Researcher: Which surface does this minibinder cover? The target is the phosphatase domain of human dual specificity protein phosphatase 2: GPVEILPYLFLGSCSHSSDLQGLQACGITAVLNVSASCPNHFEGLFRYKSIPVEDNQMVEISAWFQEAIGFIDWVKNSGGRVLVHCQAGISRSATICLAYLMQSRRVRLDEAFDFVKQRRGVISPNFSFMGQLLQFETQVLC

The starting binder has 73 residues: MSARERRLMIIAYQIEVLERIAPRLLRDLLRMLREARGDEEAQREIRRKIRGVARAHREILGGLRAEYRRLAA

Backbone model:
Amino acid sequence: GPVEILPYLFLGSCSHSSDLQGLQACGITAVLNVSASCPNHFEGLFRYKSIPVEDNQMVEISAWFQEAIGFIDWVKNSGGRVLVHCQAGISRSATICLAYLMQSRRVRLDEAFDFVKQRRGVISPNFSFMGQLLQFETQVLC
Amino acid sequence: MSARERRLMIIAYQIEVLERIAPRLLRDLLRMLREARGDEEAQREIRRKIRGVARAHREILGGLRAEYRRLAA
């Protein structure tokens, strides 16, 4: 099932987002879909936001960081739980979770990466995304 | 500390972090490639990602190193 990163923040794959029973078991109330190809399977049951990006080195995923963080915070402040997912739950959705942790917890990229990696061992953002996260670190911690 | 000195320190830090991260990401991709034995489509995609890491590593670090040299001159 989806992996708990924080009590209100879950990380997963497109398969997890299509599993209604699994989403309900985790208490999910909102879904942040960080992909261009995975559908929003249960519109009407969960609050959705889409960030339609591909997992490649040319994508400027950091342009979406504040919008994604705002949505996650909105869900948290509403008492809900959000699933952040992409196709595989390895690169795009992990990148968004890392950006969120760095800003919300004011931690460096290394600490955020280790925290998420310990919980979902398969995460491996592409190198361009890691570079963008490091630039974001400077913006939010400096 | 001047703004220039601070920017140089930040760039040096960023280079150090990215150099440490790159082998970790590559190791993960190589493991995924081994786990995809027998799935040629998956292997092609993972190999494409490995080539992408190499290109992005060269371009991003090259840019940071060039900026460092310009500010240090």

Modeller: Its first two helices cover a hydrophobic patch formed by the target's F113, F127, M130 and L134. Polar target residues line the rim, including Q57, D110, K117, Q135, E137 and T138. All structures and effects on binding here are computed, reflecting a structure prediction model's assessment of the interface rather than any measurement.

Researcher: With that design as the template, what do Y13E and L18Y do together?

Modeller: Both sit in helix 1. Y13 lies against the target's E137 and hydrogen-bonds to it, while L18 touches F127 and L134. Predicted binding is far weaker, and the candidate cannot be placed reliably. Glutamate may repel E137, or tyrosine may crowd the hydrophobic patch, but their effects cannot be separated.

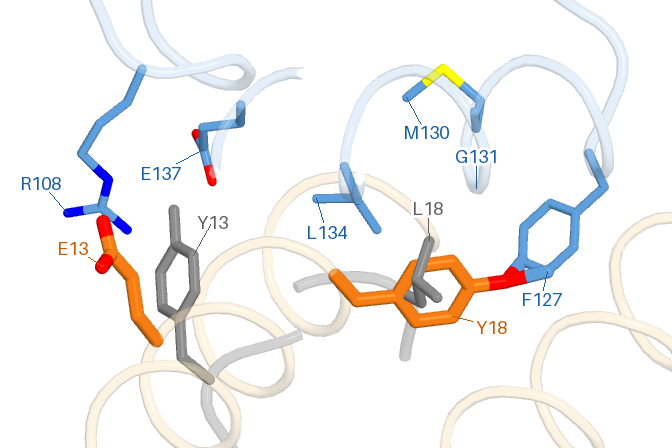
Y13E and L18Y near the target's F127, L134 and E137, with old side chains gray, new ones orange and target residues blue. These views use one predicted model apiece and draw its polar contacts as dashes; only those that persist from model to model count as bonds in the text.

Researcher: What about L25Y?

Modeller: L25, further along helix 1, rests against the target's S124 and F127. The modelled interface improves slightly, and this candidate becomes the template. Tyrosine keeps those partners, reaches F113, P125 and M130, and hydrogen-bonds to the P125 backbone. Some contacts elsewhere disappear, which may limit the benefit of the larger ring.

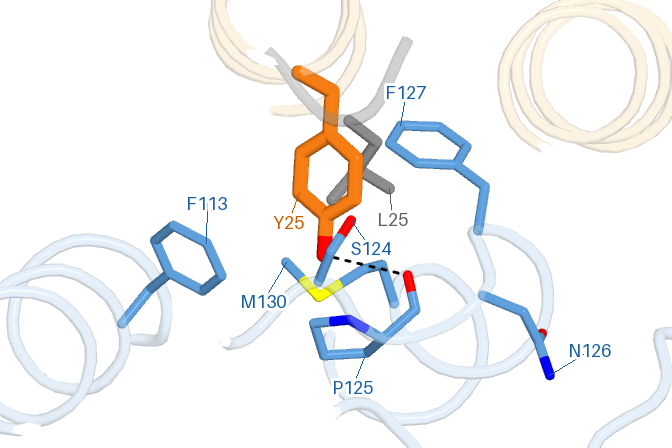
L25Y beside the target's F113, S124, P125, F127 and M130.

Researcher: How does H57R fare?

Modeller: H57, in helix 2, leans on the target's F127. With arginine, the modelled interface deteriorates sharply. R57 still touches F127, but the binder's I21 loses that ring and its Y25 no longer packs against P125, while new contacts form around the target's R108. The longer, charged side chain may unsettle the fit around F127.

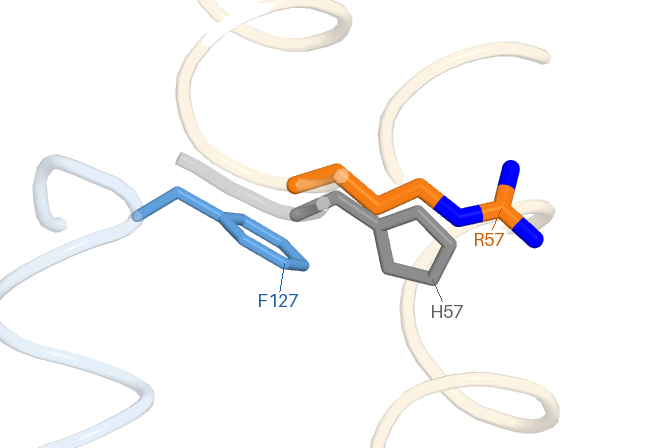
H57R next to the target's F127.

Researcher: And K49R, in the same helix?

Modeller: K49 only grazes the target's I90 and S124. Predicted binding is stronger, so R49 joins Y25 in the template. Arginine forms a salt bridge with the target's D55 and a hydrogen bond to the S124 backbone. Since the charge is unchanged, the gain probably comes from its reach and its broad hydrogen-bonding tip.

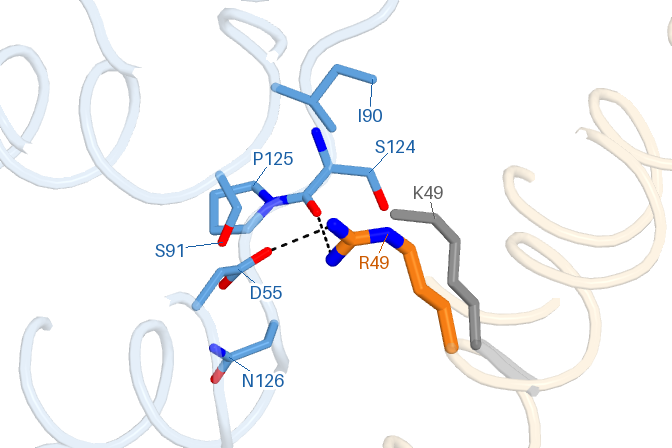
K49R among the target's D55, I90 and S124.

Researcher: What happens with I21H and V53D?

Modeller: I21 in helix 1 and V53 in helix 2 both touch the target's F127. Predicted binding is about the same, and the template stays. H21 hydrogen-bonds to the target's D110 and meets F113 and M130. D53 remains against F127 and hydrogen-bonds to its backbone and to Q57. The binder's Y25 loses its bond to P125, so gains and losses may cancel.

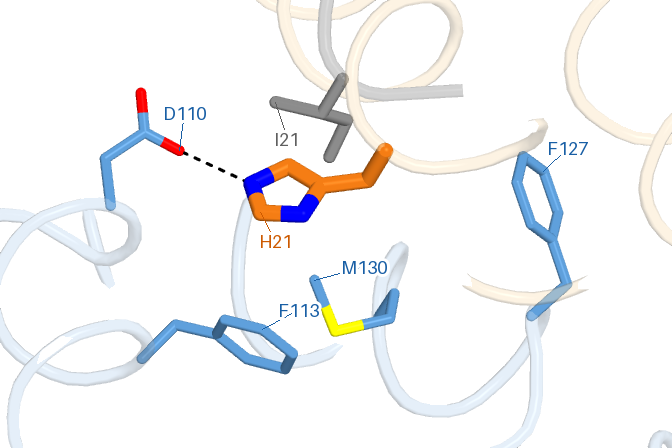
I21H with the target's D110, F113, F127 and M130.

Researcher: How about R49N with G52N?

Modeller: R49 holds the target's D55 and S124, and the backbone of nearby G52 hydrogen-bonds to the target's Q57. This pair makes predicted binding much weaker. N49 finds no lasting partner, N52 only brushes Q57, and the binder's R20 loses its salt bridge to D110. Asparagine is probably too short to replace arginine, though either mutation could contribute.

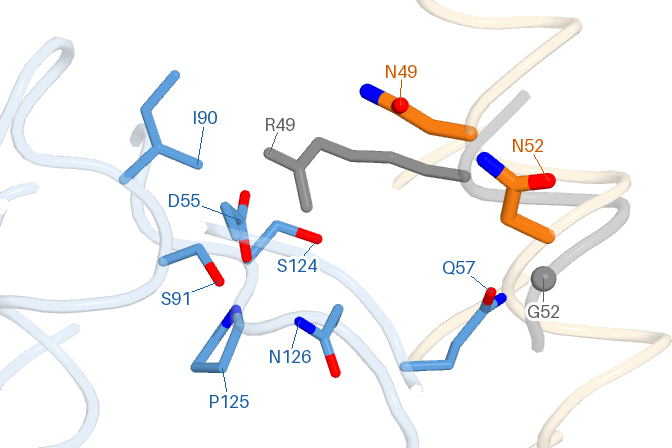
R49N and G52N near the target's D55, Q57 and S124.

Researcher: What does Q14E do?

Modeller: Q14, in helix 1, lies on the target's L134 and hydrogen-bonds to Q135 and T138. The modelled interface deteriorates greatly. E14 keeps L134 and T138 but loses the bond to Q135. Glutamate has nearly the same shape, so the likely cost is placing a charge beside a hydrophobic residue while giving up the amide's hydrogen-bond donor.

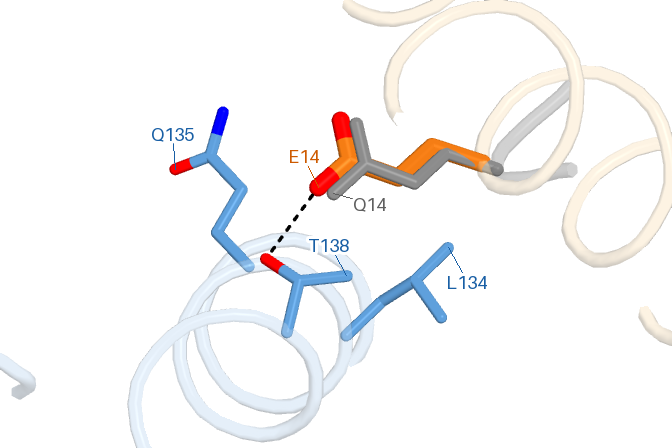
Q14E facing the target's L134, Q135 and T138.

Researcher: And Q14M together with A56L?

Modeller: Q14 has those same partners, and A56 in helix 2 touches the target's F127. Predicted binding is far weaker, with no dependable arrangement of the complex. Methionine cannot reproduce the amide's hydrogen bonds, and leucine may be too bulky beside F127. Either could be responsible.

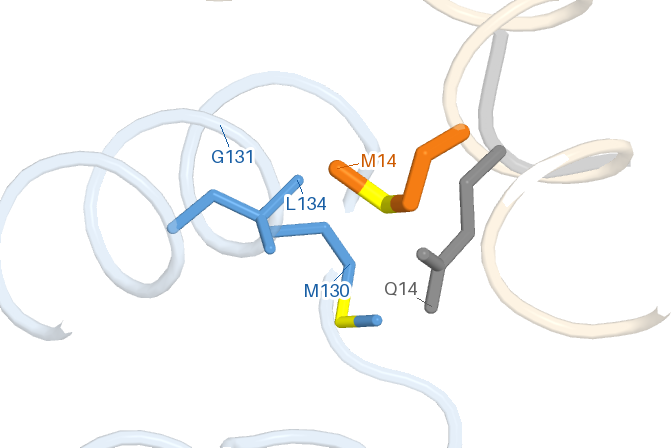
Q14M by the target's M130, G131 and L134, with the old binder overlaid on the new pose.

Researcher: What comes of R6Y and V53A?

Modeller: R6, early in helix 1, scarcely reaches the target's C142, while V53 sits against F127. The modelled interface deteriorates badly. Y6 remains marginal, A53 only skims Q57 and F127, and the binder's I21 and Y25 lose hydrophobic contacts. Reduced packing around F127 is a plausible cause, although V53A is not seen alone.

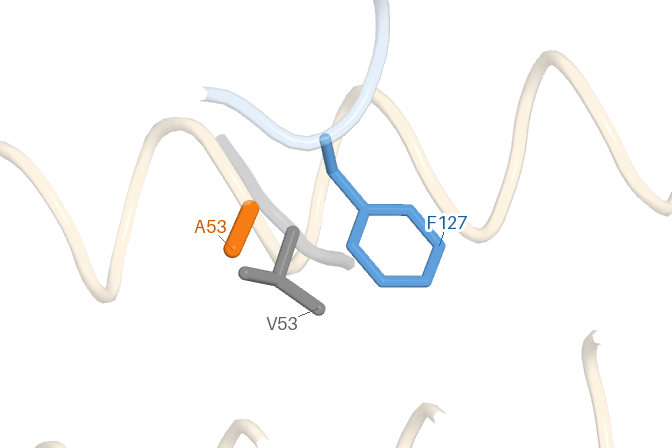
V53A beside the target's F127.

Researcher: What about R20Y with A22M?

Modeller: In helix 1, R20 forms a salt bridge with the target's D110, and A22 nestles against F127. Much weaker binding is predicted, and the binder's position becomes uncertain. Tyrosine removes the charge that pairs with D110, and methionine may not fit where alanine does.

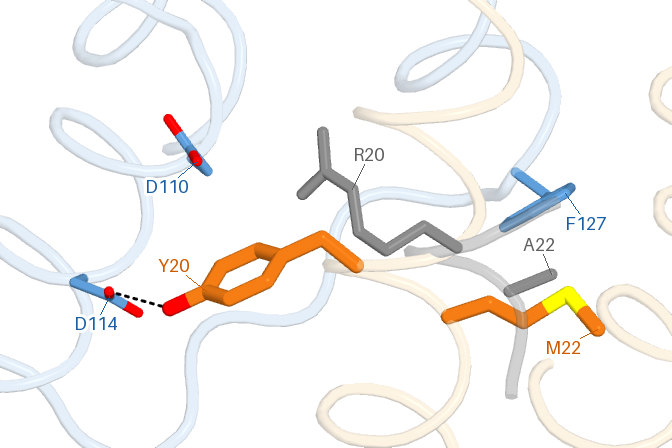
R20Y and A22M with the target's D110, D114 and F127.

Researcher: How do Q14V and R49Y behave?

Modeller: Q14 bonds to the target's Q135 and T138, and R49 to D55 and S124. Predicted binding weakens greatly, and no trustworthy pose emerges. Valine's side chain cannot hydrogen-bond and tyrosine lacks arginine's charge, so the candidate plausibly loses polar anchors at both ends of the site.

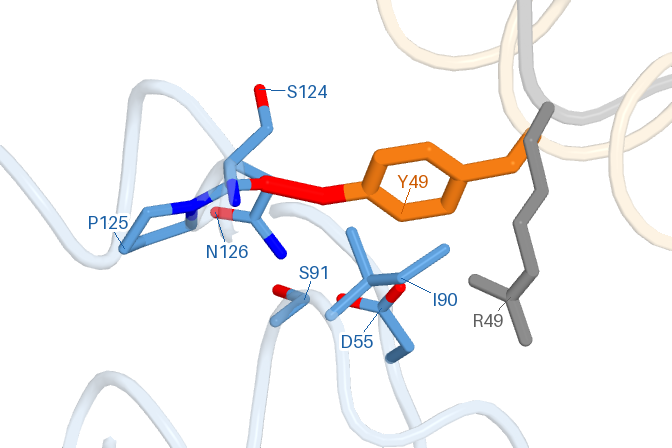
R49Y near the target's D55, I90 and S124, with the old binder overlaid on the new pose.

Researcher: What happens with Y25S and G52D?

Modeller: Y25 spans the target's F113, S124, P125, F127 and M130, and the G52 backbone bonds to Q57. The modelled interface deteriorates severely. There is no reliable pose to interpret, so the cause could be the missing ring, an aspartate where there was no side chain, or their combination.

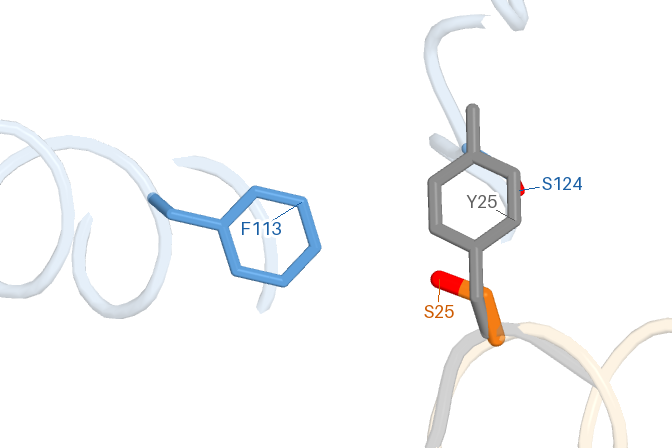
Y25S by the target's F113 and S124, with the old binder overlaid on the new pose.

Researcher: And Y25S paired with V53D?

Modeller: Y25 makes the contacts just described, and V53 touches the target's F127. Predicted binding is far stronger, and both mutations enter the template. S25 has no stable contact, but D53 lies against F127 and hydrogen-bonds to its backbone and to Q57. The binder's R49 gains bonds to S124 and the P125 backbone, and its I21 reaches M130, although G52 loses its bond to Q57. Aspartate may secure the target's loops while serine leaves room for neighbors to settle, but the credit belongs to the pair.

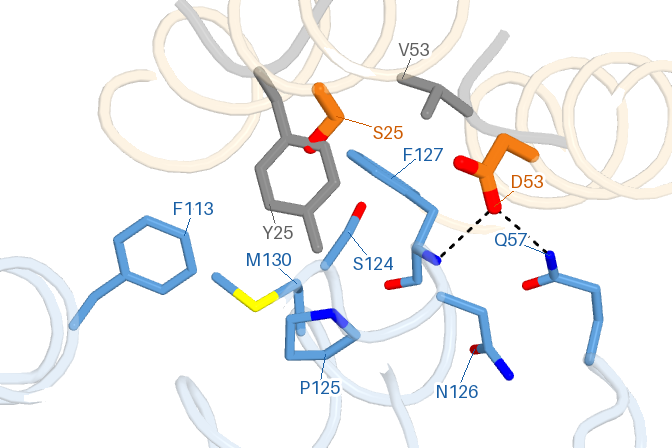
Y25S and V53D among the target's Q57, S124, P125 and F127.

Researcher: What does I21H do alone on this template?

Modeller: I21 now touches the target's F127 and M130. The modelled interface deteriorates steeply. H21 trades those partners for F113 and a hydrogen bond to D110, the binder shifts, and its Q14 loses the bonds to Q135 and T138. A hydrophobic side chain seems to keep helix 1 aligned. In the earlier pairing, V53D may have masked this cost, though that candidate also carries Y25.

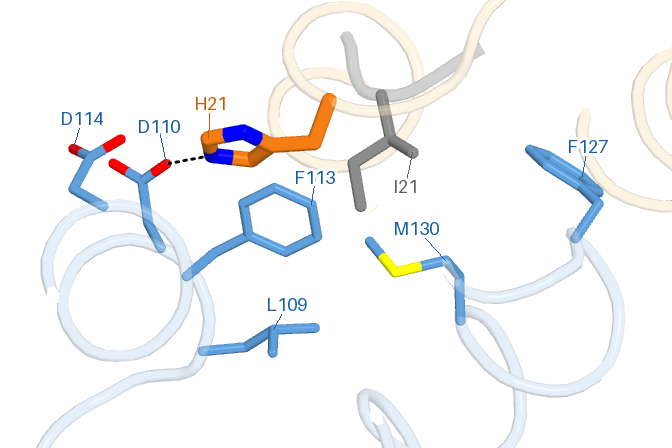
I21H amid the target's D110, F113, F127 and M130.

Researcher: How about R24L and A56Q?

Modeller: R24 in helix 1 makes only glancing contact with the target's F113 and D114, while A56 meets Q57 and F127. Predicted binding comes out much weaker. L24 hardly reaches S124, and Q56 keeps Q57 but loses F127. The binder moves, and its Q14 again loses its hydrogen bonds. Crowding at position 56 is plausible, but losing the charge at 24 may also matter.

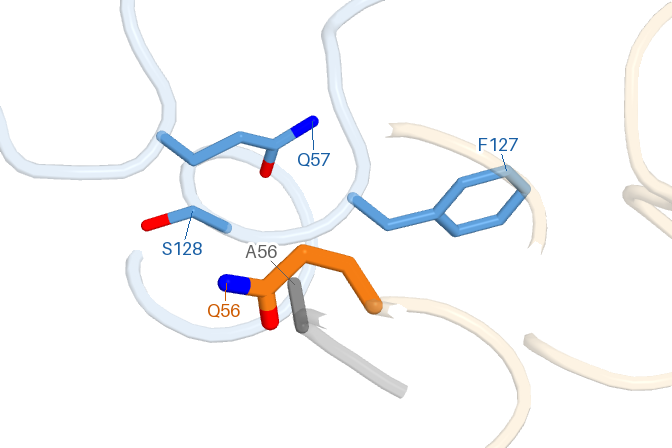
A56Q near the target's Q57, F127 and S128.

Researcher: What is the effect of A22Y?

Modeller: A22 sits against the target's F127. With tyrosine there, predicted binding is weaker. Y22 still touches F127, and the binder's R49 regains its salt bridge to D55, but the bonds from R49 to P125 and from Q14 to Q135 disappear, as does the contact from I10 to T138. The larger ring probably nudges the binder out of position.

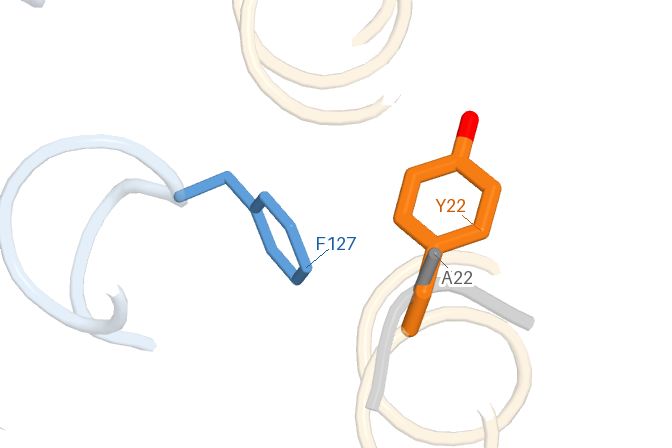
A22Y against the target's F127.

Researcher: Which candidate ranks highest overall?

Modeller: The one carrying L25S, K49R and V53D relative to the start. Its interface is modelled with confidence, and its predicted binding is far stronger than the starting design's. Its sequence is: MSARERRLMIIAYQIEVLERIAPRSLRDLLRMLREARGDEEAQREIRRRIRGDARAHREILGGLRAEYRRLAA

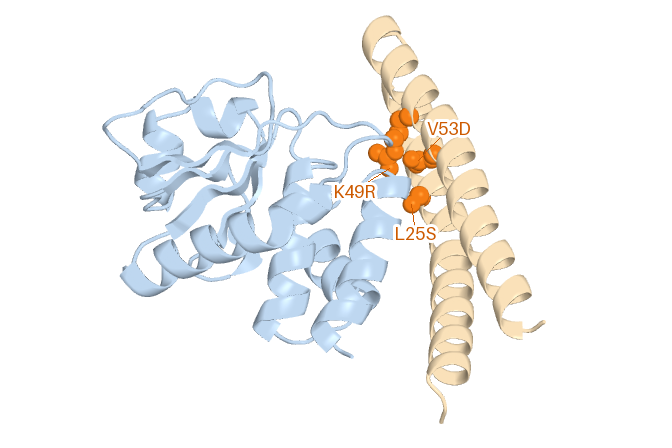
The whole final complex, with the target pale blue, the binder pale orange and the side chains of L25S, K49R and V53D as orange spheres.

Researcher: What does this target want from a binder?

Modeller: The predictions favor a snug pocket around the target's F127, built from the binder's L18, I21, A22, A56, H57, I60 and L61, with V17 and L18 covering the target's L134. Position 21 does best as a hydrophobic residue, 57 as histidine rather than arginine, and 22, and probably 56, as a small one.

Around that core, they favor well-matched polar groups on the binder: a neutral amide at 14 for Q135 and T138, arginine at 49 for the S124 loop, and aspartate at 53 for Q57 and the F127 backbone, paired with serine at 25. The binder's Y13 and D28 add rim contacts with E137 and K117, respectively.

They argue against extra bulk at 22, a negative charge at 14, and probably replacing R49. Touching more of the target is not enough in itself, since the top candidate gives up the broad contacts of Y25.